The target is a helix-turn-helix transcriptional regulator from Burkholderiaceae, possibly a single domain of it.

Target sequence: MLFPIIAATLGKRELDVLRLVAAGLTSKEIGKKLKISPRTVSKHRENLMRKLQIHDMAGLLRIANSLR

Starting antibody Fv, numbered sequentially along each chain: VH: EVQLVESGGGLVQPGGSLRLSCAASGFTFSSFHMSWVRQAPGKGPEWVANILTDGSVTHYVDSVKGRFTISRDNAKNSLYLQMNSLRAEDTAVYYCARIMNEDNPRSYWGQGTLVTVSS VL: DIQMTQSPSSLSASVGDRVTVTCRASEFIAIYLNWYQQKPGKAPKVLIYAASNLQSGVPSRFSGSGSGTDFTLTISSLQPEDFATYYCQQALYNPATFGQGTKLEIK

A model of the two together, with the target as the first chain:
Amino acid sequence: MLFPIIAATLGKRELDVLRLVAAGLTSKEIGKKLKISPRTVSKHRENLMRKLQIHDMAGLLRIANSLR
Amino acid sequence: EVQLVESGGGLVQPGGSLRLSCAASGFTFSSFHMSWVRQAPGKGPEWVANILTDGSVTHYVDSVKGRFTISRDNAKNSLYLQMNSLRAEDTAVYYCARIMNEDNPRSYWGQGTLVTVSS
Amino acid sequence: DIQMTQSPSSLSASVGDRVTVTCRASEFIAIYLNWYQQKPGKAPKVLIYAASNLQSGVPSRFSGSGSGTDFTLTISSLQPEDFATYYCQQALYNPATFGQGTKLEIK
């Protein structure tokens, strides 16, 4: 099961990006929704993966699902 | 056995400095994000600072920004807190803490080192 | 920062009693709530993580429940070693924040 204490190292924008990636949105679509560039979205995505110590989409989806 | 042993606490005057150290053993230190947590007498704990495995810092509590610096040396299995411009409200037991992750959902804290800031 | 309000602040109980402690978050935190036990002179120890998951080595008389903003720690049959201070802590938003504690004392 997912262990949420890692989320305490994430900022609000990184949590927003995490939720939208888990909903299946592309970096371009996330950028539109959050009013930031797709490059900035990609940076947030890289940072949250590093902070959460996960290596693939399956790990990311497990954590994002625990936010529901 | 996971062990975290803090050192460097003591009595210091306001405006002074201290450097806290934490020696880690029993686990792969470089694989874990680390933290300093403090607890003032009679109060609940407070996260002071967080540092990732690669040494990047993700958090300082507002009351210590610009005064405290968290750092780590993965080759020495050590975590540090440089504390400058100390104030009476910094008086607390300071704990070294290993941050839980998905692969290792167990929290470990050291026994703490006391910092007293008093004239 | 998210405020964590514990209730009660202190509690007297006897060995064998069922004890409950509550914790309320000032904002929605989903299930990202941990419970800690602290004995005098010692570091806090995690009992429950993610609202309801028992940490390895913690007796089964401890349980946690809740989600969103309201959470409960329950000790089903109090033992002598359970007299301690208990803290809740949210772990969703940086910075993680603790409640002020509930001191559980022998009656």

All structures and effects on binding described here come from computational prediction rather than laboratory measurement.

In the first trial, the binder with VH N101->E is predicted to underperform the starting design. VH N101, in CDR-H3, hydrogen bonds to target Q53. Glutamate is longer, charged and unable to donate a hydrogen bond, which may spoil that pairing, although the variant cannot be placed reliably. The starting sequence remains the working design.

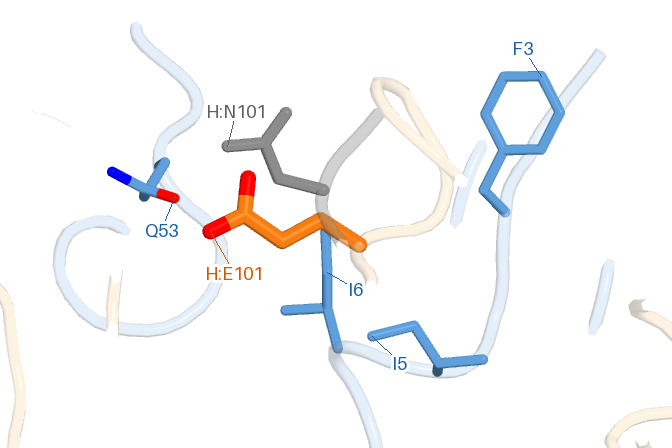
VH N101->E, overlaid on the earlier pose near target I5 and Q53, with the old side chain gray, the new one orange and target residues blue. Only one of the repeated predictions is pictured each time, with dashes for its possible hydrogen bonds; some don't hold up in repeat predictions, and the text doesn't count them.

The VH H59->Q/E102->I variant shows improved predicted binding. In CDR-H2, VH H59 has no steady contact, whereas glutamine hydrogen bonds to the backbone of target T9. In CDR-H3, isoleucine trades the glutamate's contact with target F3 and salt bridge to R62 for hydrophobic packing against I54 and I63. VH H33 and VL N94 gain hydrogen bonds to the target backbone, while VH D54 loses its salt bridge to target R50. Either substitution could drive the gain, and both enter the working design.

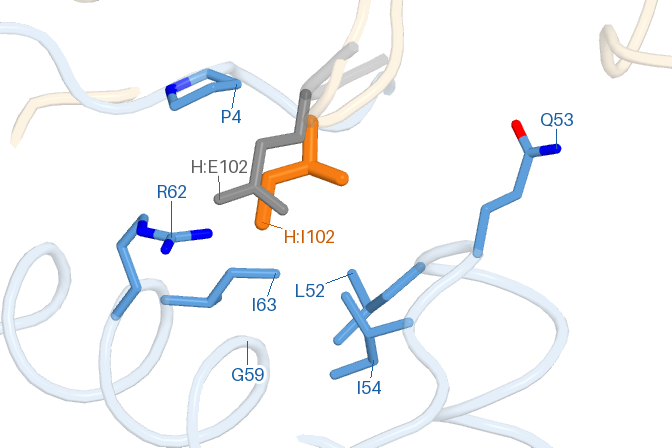
VH E102->I beside target I54, R62 and I63.

VH Q59->S/VL Y32->M likely disfavors complex formation. Serine appears too short to reach the backbone of target T9. In CDR-L1, VL Y32 lies against target I5, S66 and L67 and hydrogen bonds to S66; methionine touches P4 and L67 but has no hydroxyl to offer. With polar contacts lost at both sites, neither substitution is kept.

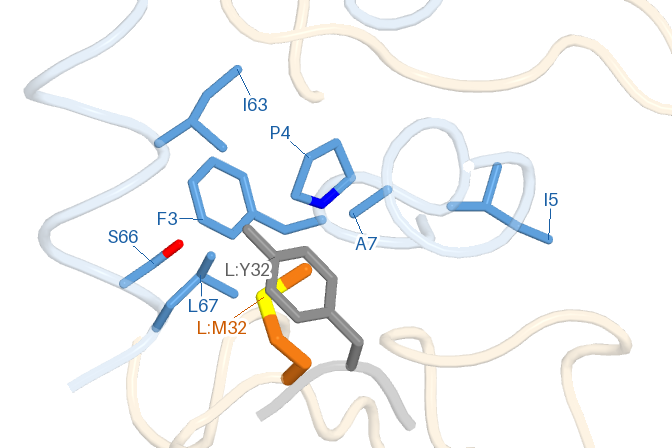
VL Y32->M with target P4, I5, S66 and L67.

The predicted affinity of the VH M100->W/I102->S/VL A91->F variant decreases sharply, and its placement is uncertain. VH M100 only grazes target I5 through A7, and VL A91, in CDR-L3, makes a backbone hydrogen bond with target A8. Large rings might crowd this segment, while serine gives up the hydrophobic bulk that VH I102 sets against target I54 and I63.

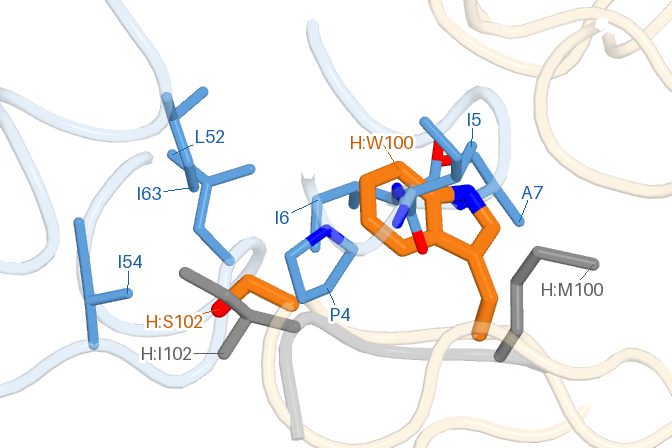
VH M100->W and I102->S, overlaid on the earlier pose near target I5, I6, I54 and I63.

The binder with VH Q59->S/VL A91->L is expected to underperform the working design. No dependable complex emerges. Serine again removes the glutamine that reaches target T9, and leucine may hold the VL backbone away from target A8, but the two effects cannot be separated.

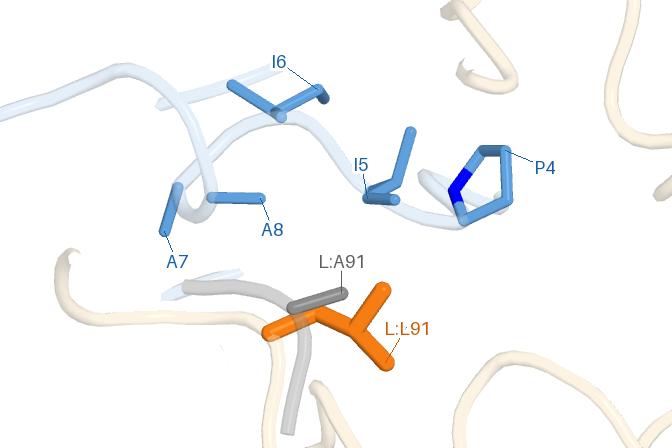
VL A91->L beside target P4 through A8.

The VL F28->M/A91->G variant shows reduced predicted binding, also without a reliable pose. VL F28, in CDR-L1, only brushes target L67 and R68. Glycine can still make backbone hydrogen bonds, but its flexibility may loosen CDR-L3. Alanine thus seems a good fit at VL 91, though none of its replacements is tested alone.

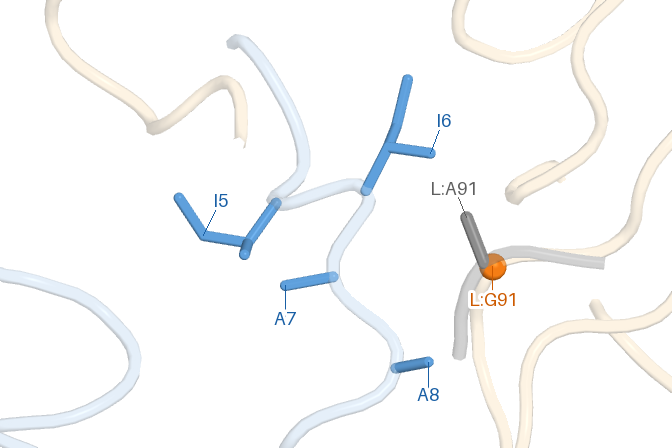
VL A91->G beside target I5 through A8.

VH V57->I likely favors complex formation, and strongly. Valine at this CDR-H2 position just reaches target R50, whereas isoleucine rests against N47 and K51 on the same helix. The extra carbon plausibly fills a gap, since even a lysine offers a nonpolar stem for packing. Elsewhere, VL Y32 gains a hydrogen bond to the backbone of target P4 and VL Y49 meets I5, while VH P105 loses its contact with P4. The substitution joins the working design.

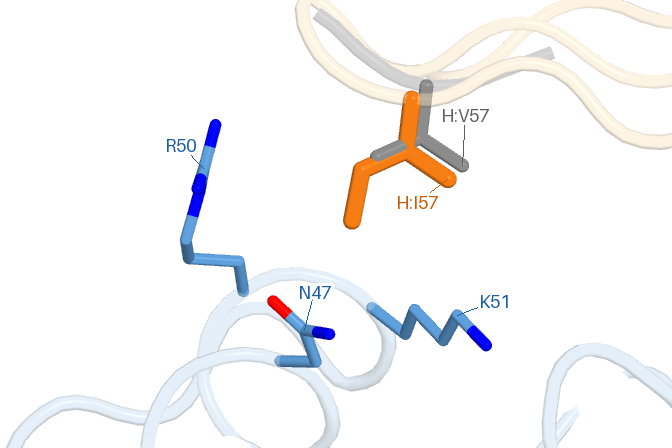
VH V57->I with target N47, R50 and K51.

The computed affinity of the VH I99->F/VL Y93->W variant falls steeply. Phenylalanine in CDR-H3 turns a marginal contact with target A7 into packing against A7 and T9, and tryptophan in CDR-L3 covers target K12 and L15 as tyrosine does. However, VL A91 loses its packing and backbone hydrogen bond with A7, and VL Y32 its bond to P4. The added bulk may displace the target's N-terminal segment, so the working design stands.

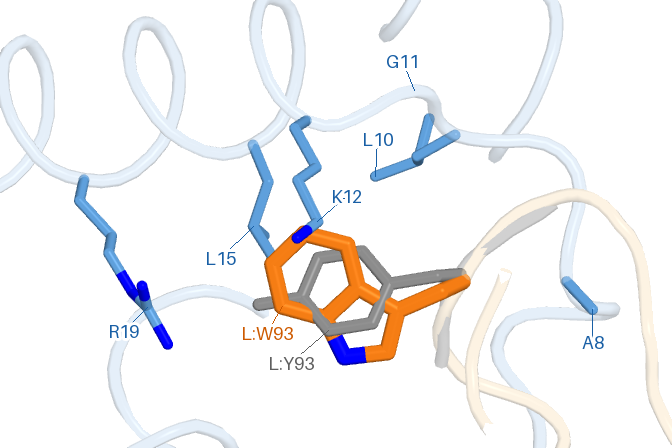
VL Y93->W beside target K12 and L15.

The binder with VH H33->F/N101->L is predicted to fall far short of the working design. VH H33, in CDR-H1, hydrogen bonds to the backbone of target R50 and K51, VH N101 bonds to Q53, and both lie against Q53. The variant has no trustworthy pose, but neither nonpolar replacement could supply those side-chain bonds.

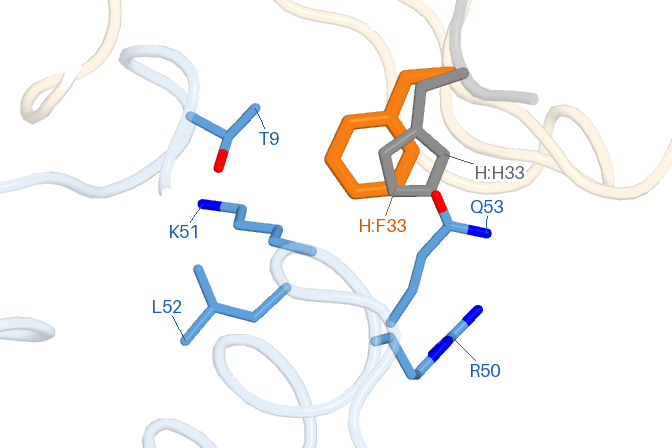
VH H33->F, overlaid on the earlier pose near target R50, K51 and Q53.

The VH D103->M/VL A96->W variant shows greatly reduced predicted binding. In CDR-H3, methionine loses the aspartate's faint contact with target L2. In CDR-L3, where alanine scarcely meets target A8, tryptophan presses against A7 through T9 and hydrogen bonds to the A8 backbone. Yet the bonds from VL A91 to A7 and VL Y32 to P4 disappear again, as does VH M100's packing against I5. New contacts seem a poor exchange for this network.

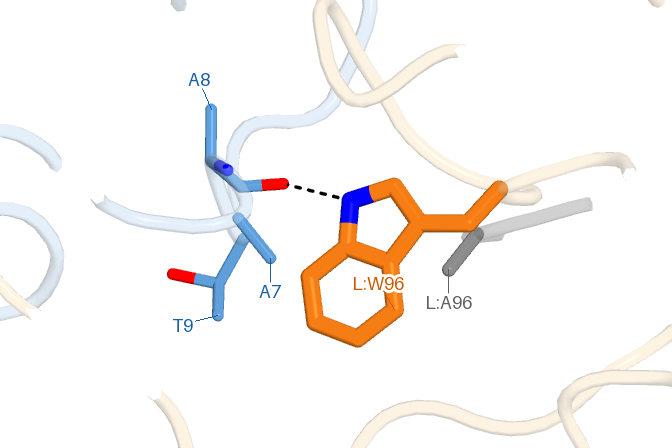
VL A96->W with target A7, A8 and T9.

VH I99->F/VL Y49->R/A96->M likely disfavors complex formation severely, and the binding geometry is unresolved. Two substitutions add bulk beside target A7 and A8. The third puts a charge where the framework residue VL Y49 lies against hydrophobic target F3 and I5. Any of them could be responsible.

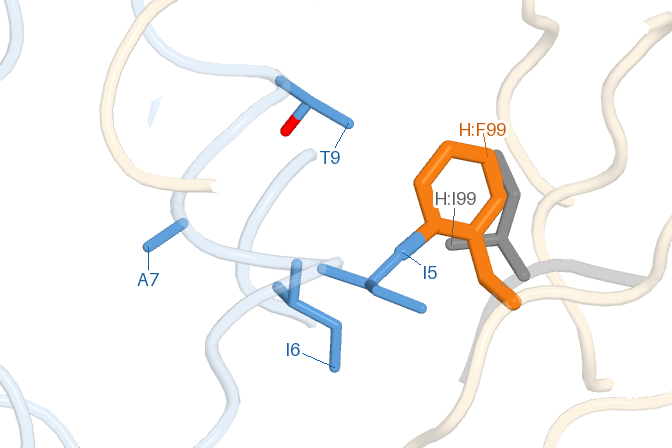
VH I99->F near target I5, A7 and T9.

The predicted affinity of the VH N50->L/D103->E/VL Y93->R variant is roughly maintained. Leucine in CDR-H2 firms up a weak contact with target T9, while glutamate stays peripheral, near F3. Arginine preserves packing against target K12 and L15 but brings like charges together, and the salt bridge from VL E27 to K12 is lost. VH Q59 switches from target T9 to K51. Gains and losses may cancel, and the working design is unchanged.

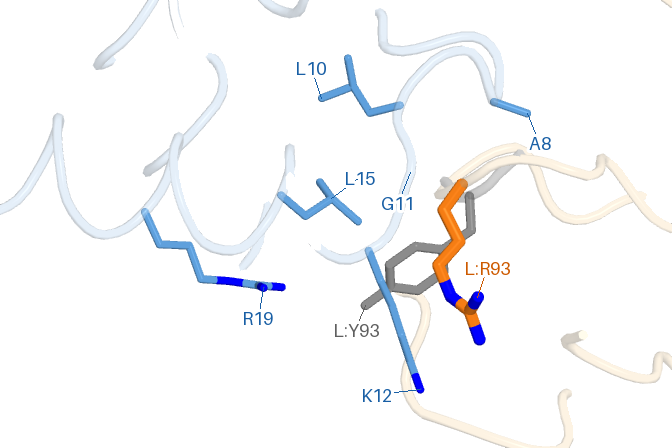
VL Y93->R beside target K12 and L15.

The binder with VH I57->R/VL A30->G/Y49->R is expected to underperform the working design by a wide margin, and cannot be positioned with confidence. Arginine at VH 57 would face the positive target residues R50 and K51. Glycine removes the CDR-L1 methyl group that touches target L67, and arginine at VL 49 again replaces a ring beside F3 and I5.

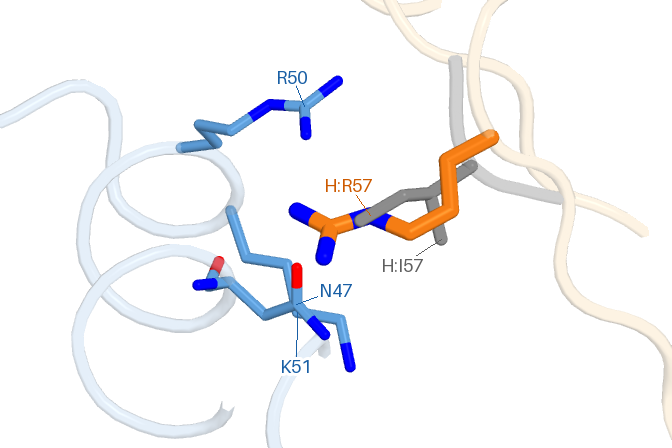
VH I57->R, overlaid on the earlier pose near target N47, R50 and K51.

The VH T53->Y variant shows essentially unchanged predicted binding. Threonine in CDR-H2 skims target Q53, whereas tyrosine lies against R50 and Q53, and VH D54 regains its salt bridge to R50. These added contacts do not explain the lack of benefit, and threonine is retained.

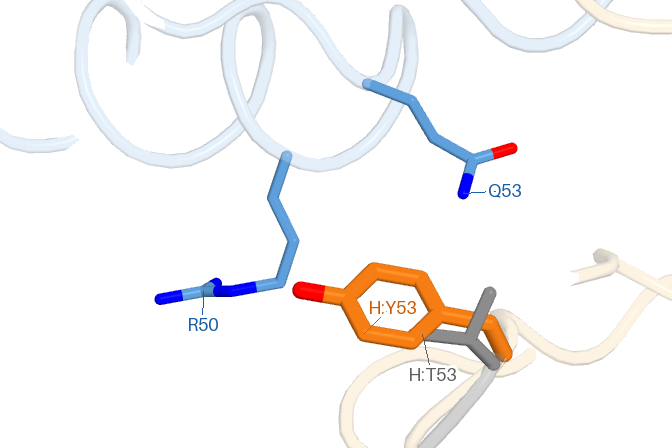
VH T53->Y with target R50 and Q53.

VL Y93->D likely disfavors complex formation to a large degree. A negative charge might seem suited to target K12, but no reliable complex forms in the model. Since arginine is tolerated here in combination, reach probably matters more than charge: aspartate is too short and polar to cover L15 and the stem of K12.

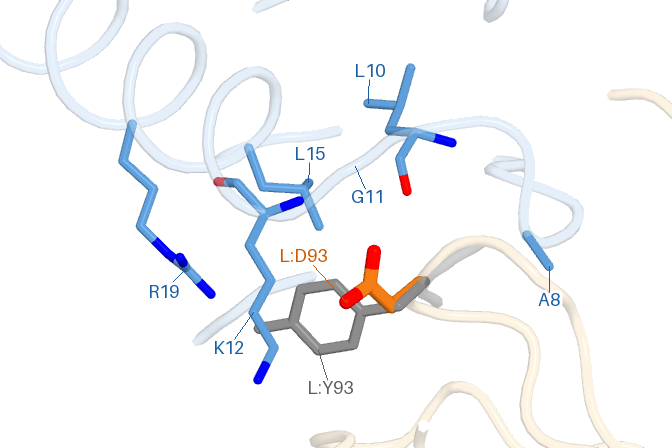
VL Y93->D, overlaid on the earlier pose near target K12 and L15.

The computed affinity of the VH I102->Y/VL Y93->Q variant holds about level. VH I102, by now only loosely touching target residues such as F3 and I54, gives way to a tyrosine that hydrogen bonds to R62. Glutamine still spans target K12 and L15, consistent with a need for reach, although VL E27 loses its salt bridge. Neither substitution is adopted.

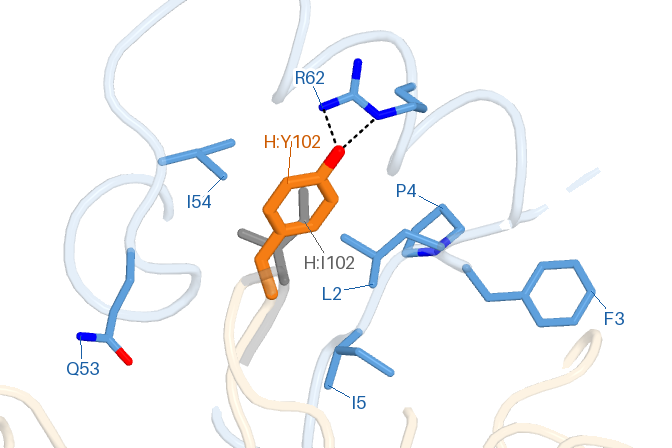
VH I102->Y with target F3, I54 and R62.

The binder with VH T53->W/Q59->E/VL Y93->W is predicted to trail the working design by far. The tryptophans lie against target Q53 and against K12 and L15, respectively. Glutamate exchanges the bond to the target T9 backbone for a salt bridge with K51, but also approaches negative E14. VH H33 loses its bond to the backbone of target R50. Repulsion and lost hydrogen bonds may outweigh the new contacts, though no single substitution can be blamed.

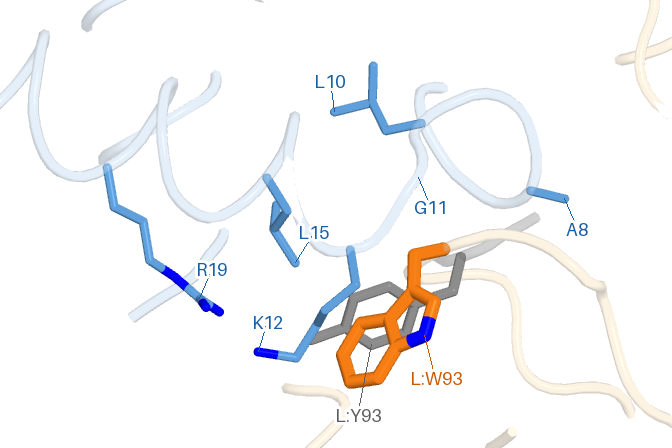
VL Y93->W with target K12, L15 and R19.

The VH S31->G/I99->V/VL Y49->F variant shows improved predicted binding. Each substitution trims a side chain yet preserves its contacts: glycine in CDR-H1 keeps the backbone hydrogen bond to target Q53, valine still grazes A7, and phenylalanine stays against F3 and I5. New backbone hydrogen bonds join VH I102 to target F3 and VL N94 to A8. The smaller residues may together let the target settle closer, and all three are kept.

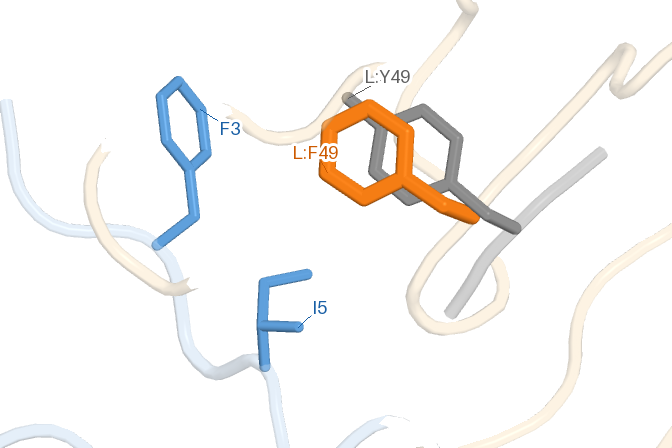
VL Y49->F with target F3 and I5.

This working design is the best overall and is predicted to bind far better than the start, with a confidently modelled interface. It carries VH S31->G/V57->I/H59->Q/I99->V/E102->I/VL Y49->F.

Final sequence: VH: EVQLVESGGGLVQPGGSLRLSCAASGFTFSGFHMSWVRQAPGKGPEWVANILTDGSITQYVDSVKGRFTISRDNAKNSLYLQMNSLRAEDTAVYYCARVMNIDNPRSYWGQGTLVTVSS VL: DIQMTQSPSSLSASVGDRVTVTCRASEFIAIYLNWYQQKPGKAPKVLIFAASNLQSGVPSRFSGSGSGTDFTLTISSLQPEDFATYYCQQALYNPATFGQGTKLEIK

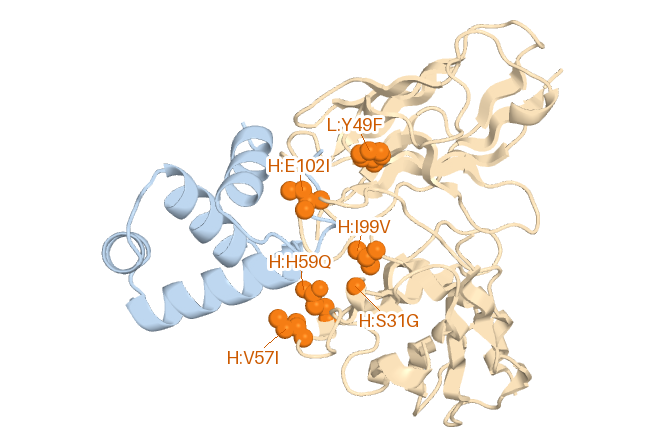
The final complex, with the target pale blue, the binder pale orange and the side chains that differ from the start as orange spheres.

The predictions favor a binder that holds the target's N-terminal segment by its backbone, through VL A91, VL N94, VH Q59 and VH I102. Modest side chains at VL 91, VL 96 and VH 99 appear to leave it room. Nonpolar groups at VL 49, VH 100 and VH 102 cover target F3, I5, I54 and I63, and VL Y32 supplies both a ring and a hydroxyl beside S66 and L67.

Around target N47 through Q53, the models favor isoleucine at VH 57, the clearest single gain, and hydrogen-bonding side chains at VH 33 and 101. VL 93 needs enough length to cover target K12 and L15, and tyrosine does so while preserving the VL E27 salt bridge. The predictions argue against glutamate at VH 101 and aspartate at VL 93 and, less directly because they are tested only in combination, against bulk near target A7 through T9 and arginine at VH 57 or VL 49.